Substitutions in a nanobody against a CheY-like receiver domain

The nanobody covered a patch made of a strand, an adjacent acidic helix and nearby loops on its target, a CheY or CheY-like receiver domain from Ohtaekwangia koreensis. All structures and binding outcomes here were computed, and none was measured.

Target sequence: MSMDKKTILVVDDESINHFIYEKLLNTIGWSNKVYSAYSGSEALEIVKDHCRGLVSMPDLILLDLHMPRMNGFDFIREFKALDCLEGKQDRVVIAVVSSSLDPAEHEKARSLGARHIFSKPLSSDQLESLAEIEFN

Starting nanobody sequence: QVQLQESGGGLVQPGGSLRLSCAASGFTFSSYLMRWYRQAPGEEREFVAFIDPDGGRTNYADSVKGRFTISRDNGKNTLYLQMNSLKPEDTAVYFCVAHAPWERMSWGQGTQVTVSS

Folding the sequences together gives this model.
Amino acid sequence: MSMDKKTILVVDDESINHFIYEKLLNTIGWSNKVYSAYSGSEALEIVKDHCRGLVSMPDLILLDLHMPRMNGFDFIREFKALDCLEGKQDRVVIAVVSSSLDPAEHEKARSLGARHIFSKPLSSDQLESLAEIEFN
Amino acid sequence: QVQLQESGGGLVQPGGSLRLSCAASGFTFSSYLMRWYRQAPGEEREFVAFIDPDGGRTNYADSVKGRFTISRDNGKNTLYLQMNSLKPEDTAVYFCVAHAPWERMSWGQGTQVTVSS
């Protein structure tokens, strides 16, 4: 499985969802490098840390849409606009994991560049399938 | 609960030196990535330096390379920033920042460094 050494950025304002992701990765047995962000602003700072040579570029971003101040849509827009990534944003897989059932929100996320949209909670089958599609 | 307390700031002449400290408590210090950021009045926060949990890898903003040295003492739960050859443009509030896997970023309250002739 080519996902085994990928860097994952998890963006969600609720600690329970970070716990769920931790258990999910442990259950699958992947040993990824993971960075957690509890807001869009915090996530953007982690991405900027890559520009500064601090952390590996995320290969996958697991992104919640509904967060205070900088929501997931705002995050995608800001991420795509970062000049310091030198156009490499397309190498990063954005997967939205959302409680929303609104097709208009899903389409908006897709039009901004989300390649996958899942309902919460993300399953092991969904994550393994994503990895096969994007990283094999 | 993560607690970070910066100290060592002050007024210094251009060309001078200061050593900043950040005392950490409420977490396993040796497991955390540690950073220094700074913020000048009216400016956004700016990355200064990075050190990984065991001190094996460091990195610096271009503006401070060769002048600043980040270090840590995991036995004393303390992060350091040695600042040499200080310039007026180094004037800022300096923040200690801690981040571990699955945890939110934690910021100290900051310590003021003023470089003035």

Numbering runs sequentially along each chain, without an antibody scheme. On the target, the strand includes V34 to S36, the helix carries E42, E45, I46, D49 and R52, and G53 and L54 lie in the following loop. Every substitution was in the binder, and each variant was compared with the template, meaning the best design up to that point.

Variant 1. W102K, in CDR3, was predicted to make a far tighter binder. The tryptophan had rested against target V10, H18, Y21, E22, L25 and V34, with backbone hydrogen bonds to S36 and Y38. Lysine only grazed E22, V34, S36 and Y38. Elsewhere, binder L33 and F50 gained contact with target L54 and R52 respectively, while binder N59 and H99 lost hydrogen bonds. The contacts do not explain so large a gain, a reminder that more contact need not mean a better design. This variant became the template.

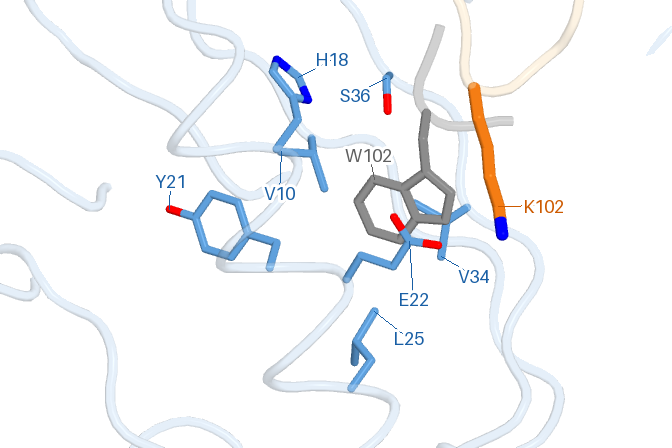
W102K beside target H18, Y21, E22 and V34, with the old side chain gray, the new one orange and target residues blue. The close-ups each come from a single predicted structure, whose polar contacts are dashed; the discussion ignores those that don't recur across predictions.

Variant 2. For L33D with M105F, predicted affinity was greatly improved. In CDR3, phenylalanine kept the methionine's contact and backbone hydrogen bond with target E42, and also reached E45 and I46. In CDR1, aspartate gave up the leucine's contact with target L54 and found no steady partner. Binder N59 regained its hydrogen bond to the target R52 backbone. A broad ring covering more of the helix is a plausible reason for the gain, but neither substitution was isolated. Both were carried forward.

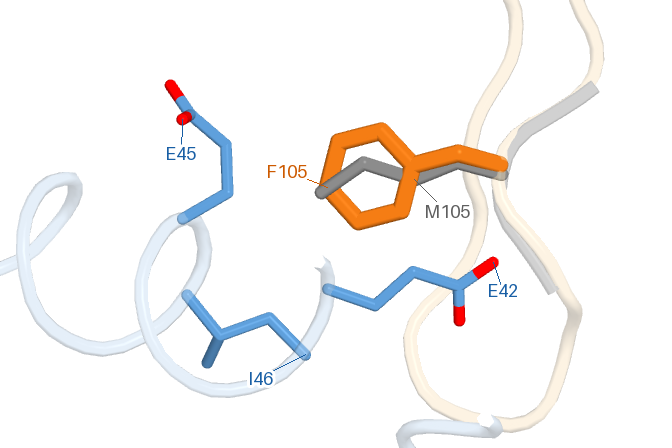
M105F with target E42, E45 and I46.

Variant 3. With R35K and P101F, affinity was expected to decrease sharply. R35 in CDR1 had formed a salt bridge with target D49, while P101 in CDR3 had leaned on target Y35 and made a backbone-to-backbone hydrogen bond with S36. The variant could not be placed reliably on the target. Lysine's shorter reach or the loss of proline's rigidity could each have been responsible. The template stayed.

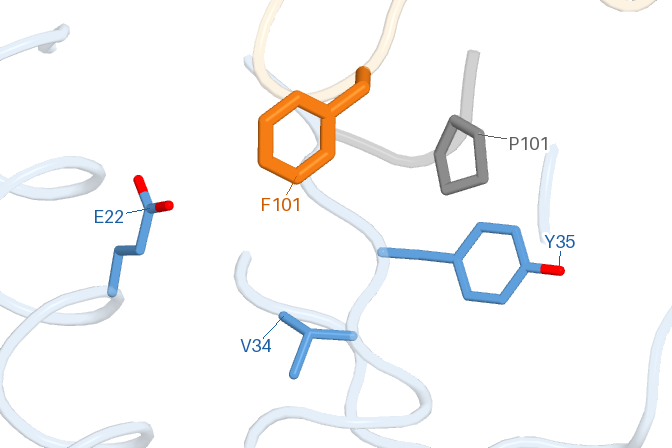
P101F overlaid on the template's pose, with target E22, V34 and Y35.

Variant 4. In the variant with N59D and R104W, the modelled interaction was greatly weakened. N59 in CDR2 had hydrogen-bonded to the target R52 backbone and touched L54. R104 in CDR3 had hydrogen-bonded to target S15 and lain against Y38. No dependable binding geometry emerged. Tryptophan lacks arginine's charge and flexibility, which may matter near target D13 and E42, but the pair shared the blame and was dropped.

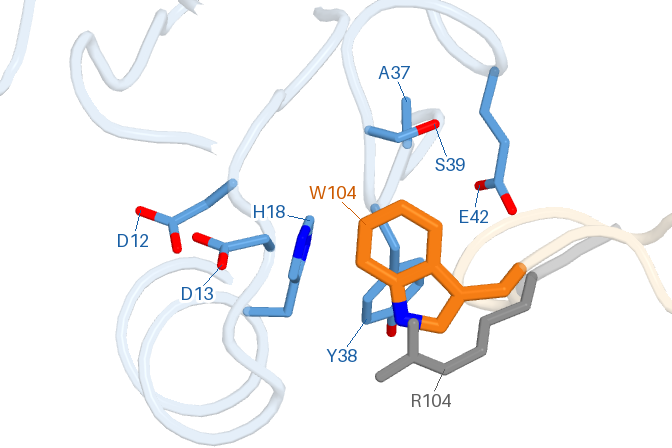
R104W overlaid on the template's pose, with target D13, Y38 and E42.

Variant 5. With K102F and F105M, the binder was predicted to bind far less avidly. This put an aromatic ring back at 102, where lysine had only brushed the target, and removed the ring that covered target E42, E45 and I46. The complex became too uncertain to assign new contacts or separate the two effects. Neither substitution was kept.

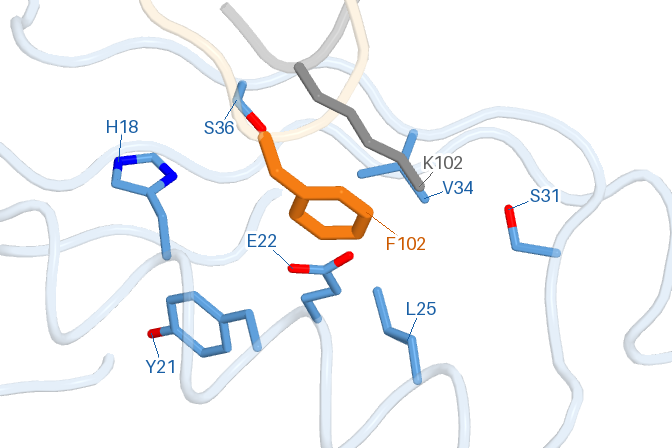
K102F with target Y21, E22, L25 and V34.

Variant 6. R57K, in CDR2, left the binder neither tighter nor looser in the prediction. Arginine had hydrogen-bonded to the backbone of target G53 and L54. Lysine kept the G53 bond and still rested against L54. Both side chains are long, positive hydrogen-bond donors, which probably explains why either suited this loop. The template retained R57.

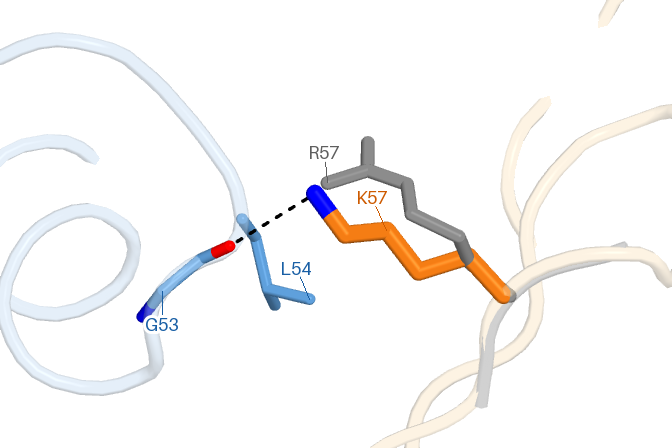
R57K with target G53 and L54.

Variant 7. For N59D alone, predicted affinity was compromised. Aspartate lay against target R52 but lost the asparagine's hydrogen bond to that residue's backbone, along with the L54 contact. Aspartate has no amide to donate a hydrogen bond, and no salt bridge appeared in exchange, which may account for the loss in this template. The setback was smaller than in variant 4, suggesting that R104W had added harm there. N59 stayed.

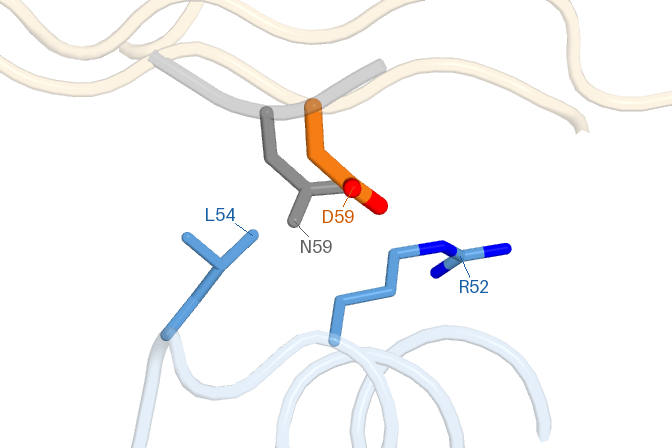
N59D with target R52 and L54.

Variant 8. With F50V and N59D together, affinity was expected to increase. Valine at 50 in CDR2 touched target L54, as phenylalanine had, and D59 again traded its hydrogen bond for simple contact with R52. Binder R57 no longer rested on L54, and binder D33 came close to the like-charged target D49. Since N59D alone had hurt, F50V made the difference, at least alongside D59. The smaller side chain may have let the target loop settle more comfortably, though the contacts do not show this. The pair entered the template.

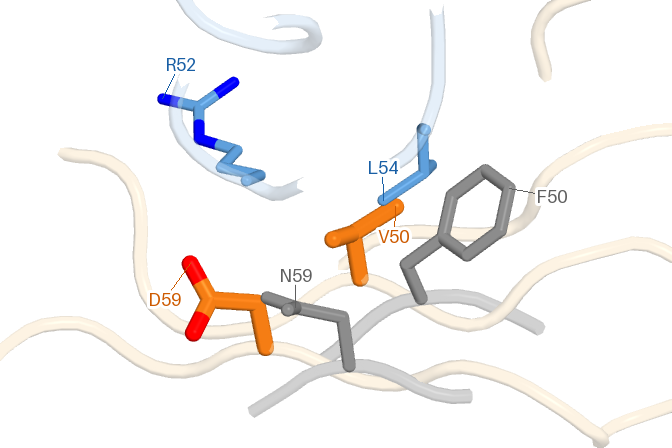
F50V and N59D with target R52 and L54.

Variant 9. In the R35Q variant, the computed interaction was severely weakened, with no trustworthy placement on the target. Glutamine can hydrogen-bond, but it is neutral and cannot reproduce arginine's salt bridge to target D49. As a lone substitution, it showed how much depended on R35, whose pairing with D49 apparently outweighed any repulsion from nearby target R52. It was rejected.

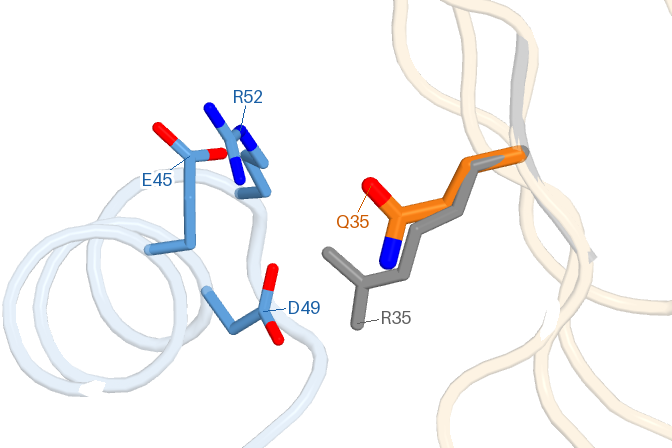
R35Q overlaid on the template's pose, with target E45, D49 and R52.

Variant 10. With D33V and R57N, the binder was predicted to bind less avidly. Valine removed the like-charge encounter with target D49, and binder R35 gained a salt bridge to target E45. However, the shorter asparagine lost the arginine's hydrogen bond to the target G53 backbone, and both new side chains only skimmed L54. The lost bond may have outweighed the improved charge pairing, although D33V could also have contributed. The template was unchanged.

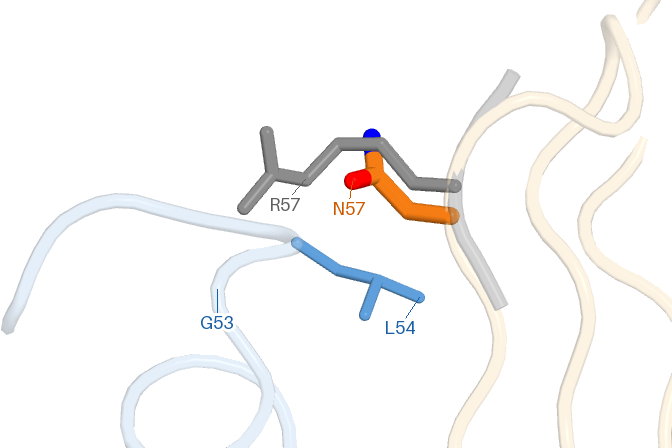
R57N with target G53 and L54.

Variant 11. R35K with R57W was predicted to make a far looser binder. The original arginines had supplied the salt bridge to target D49 and the hydrogen bond to G53, and without them no convincing complex formed. Lysine retains the charge but lacks arginine's broad, forked hydrogen-bonding group. Still, it again came with another substitution, so its own cost remained uncertain. Both arginines stayed.

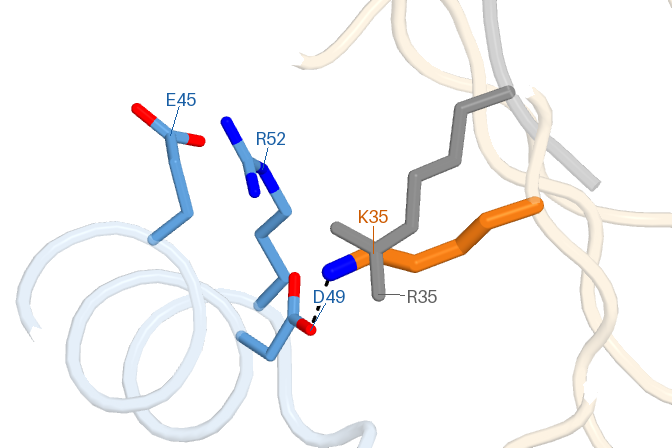
R35K with target E45, D49 and R52.

Variant 12. For R35N with E103Y, predicted affinity was badly compromised, and the binding geometry was unresolved. Asparagine is short and uncharged, a poor stand-in for the partner of target D49. E103 in CDR3 had made only glancing contact with target S36 and Y38. Given variant 9, losing R35 could have been enough, so little could be learned about the tyrosine. The pair was discarded.

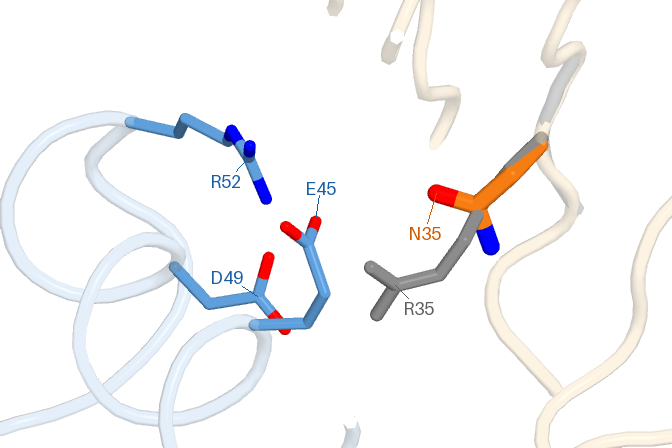
R35N overlaid on the template's pose, with target E45, D49 and R52.

Variant 13. With P101M and E103M, affinity was expected to fall steeply. M101 kept the proline's contact with target Y35 and its backbone bond to S36, and added contact with K33 and V34. M103 brushed S36 and Y38 much as glutamate had. These contacts do not account for the decline. Proline may have held CDR3 in shape, or the glutamate's charge may have mattered. Neither methionine was adopted.

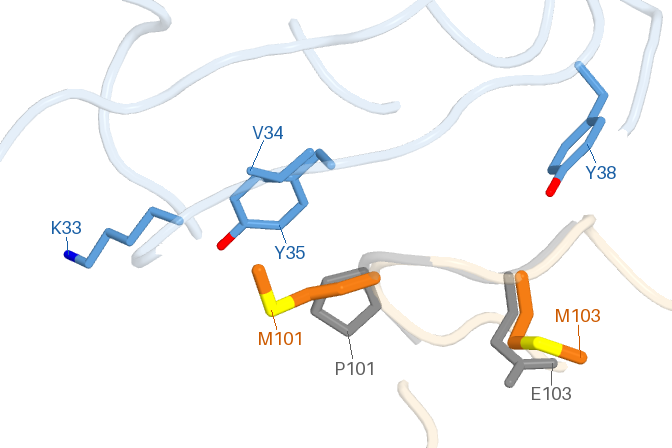
P101M and E103M with target K33, V34, Y35 and Y38.

Variant 14. In the variant with P101L and F105D, the modelled interaction was much weaker, and its pose could not be trusted. Leucine replaced the rigid proline beside target Y35. Aspartate replaced the ring covering target E42, E45 and I46, presumably a poor match for two acids and a hydrophobic side chain. Either change could have been responsible, and the template stood.

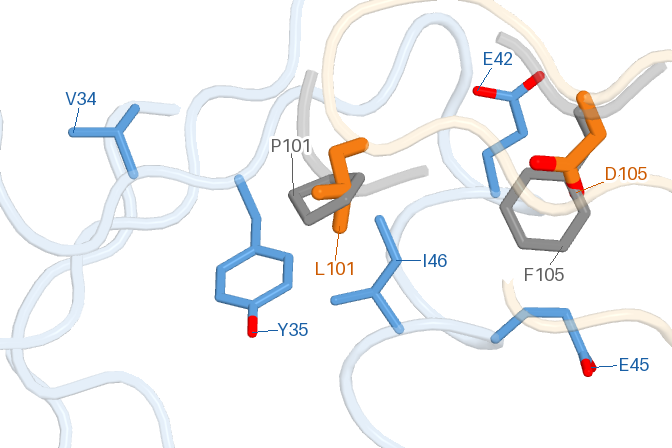
P101L and F105D overlaid on the template's pose, with target Y35, E42, E45 and I46.

Variant 15. With K102F alone, the binder was predicted to bind far less avidly and had no well-defined placement. Lysine had only lightly touched target S31, V34, S36 and Y38, yet it clearly mattered. Both aromatic residues seen here fared much worse, so a flexible, positive side chain seemed to suit the position, for reasons the contacts leave unclear. K102F might also have sufficed to spoil variant 5. Lysine stayed.

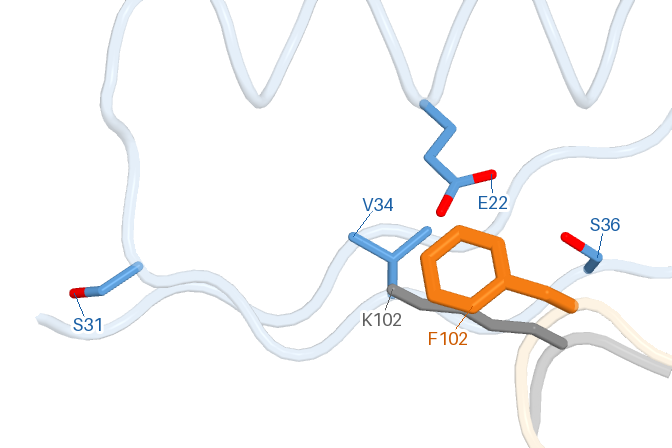
K102F with target E22, S31, V34 and S36.

Variant 16. V50L with R57V made a much looser binder in the prediction. Leucine touched target L54 as valine had. V57 also met L54, but its side chain could not hydrogen-bond to G53. As in variant 10, losing that bond accompanied a worse result, although extra bulk at 50 may have contributed. Neither was carried forward.

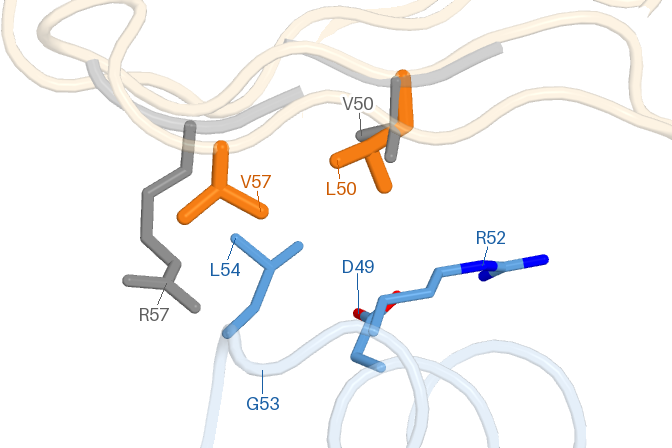
V50L and R57V with target R52, G53 and L54.

Variant 17. For K102E with R104L, predicted affinity was heavily compromised, leaving no reliable model of the complex. Glutamate reversed the charge at 102, and leucine could not supply the arginine's hydrogen bond to target S15. Making CDR3 more negative near target D13 and E42 plausibly hurt, but the substitutions were not tested separately. The template was retained.

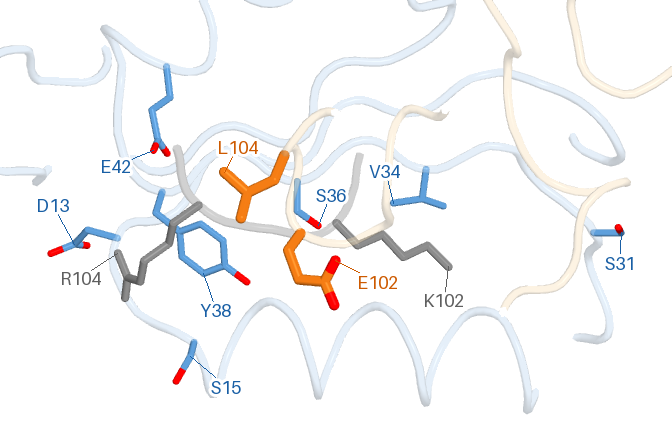
K102E and R104L with target D13, S15, Y38 and E42.

The best design overall was variant 8, carrying L33D, F50V, N59D, W102K and M105F. It had a confidently modelled interface and was predicted to bind far better than the starting nanobody.

Final nanobody sequence: QVQLQESGGGLVQPGGSLRLSCAASGFTFSSYDMRWYRQAPGEEREFVAVIDPDGGRTDYADSVKGRFTISRDNGKNTLYLQMNSLKPEDTAVYFCVAHAPKERFSWGQGTQVTVSS

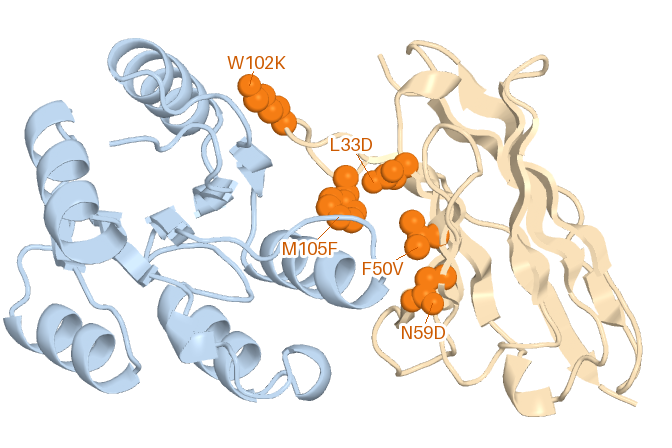
The final complex, with the target pale blue, the binder pale orange and side chains that differ from the start as orange spheres.

Against this target, the predictions favored arginine at binder position 35, paired with target D49, and lysine at 102 over an aromatic ring. Single substitutions supported both. They also favored a long, positive donor at 57 for the target G53 backbone, and a small hydrophobic residue at 50 against L54. D59 helped only as part of the pair with V50.

Paired substitutions gave less certain support to phenylalanine at 105 over target E42, E45 and I46, proline at 101 against the strand, and arginine at 104 reaching S15 and Y38. Binder Y37, F47 and H99 contacted target E45, R52 and I46 respectively, but were never varied. The predictions argued against neutralizing position 35, giving up the G53 hydrogen bond, making CDR3 more acidic, or adding hydrophobic bulk simply to gain contact.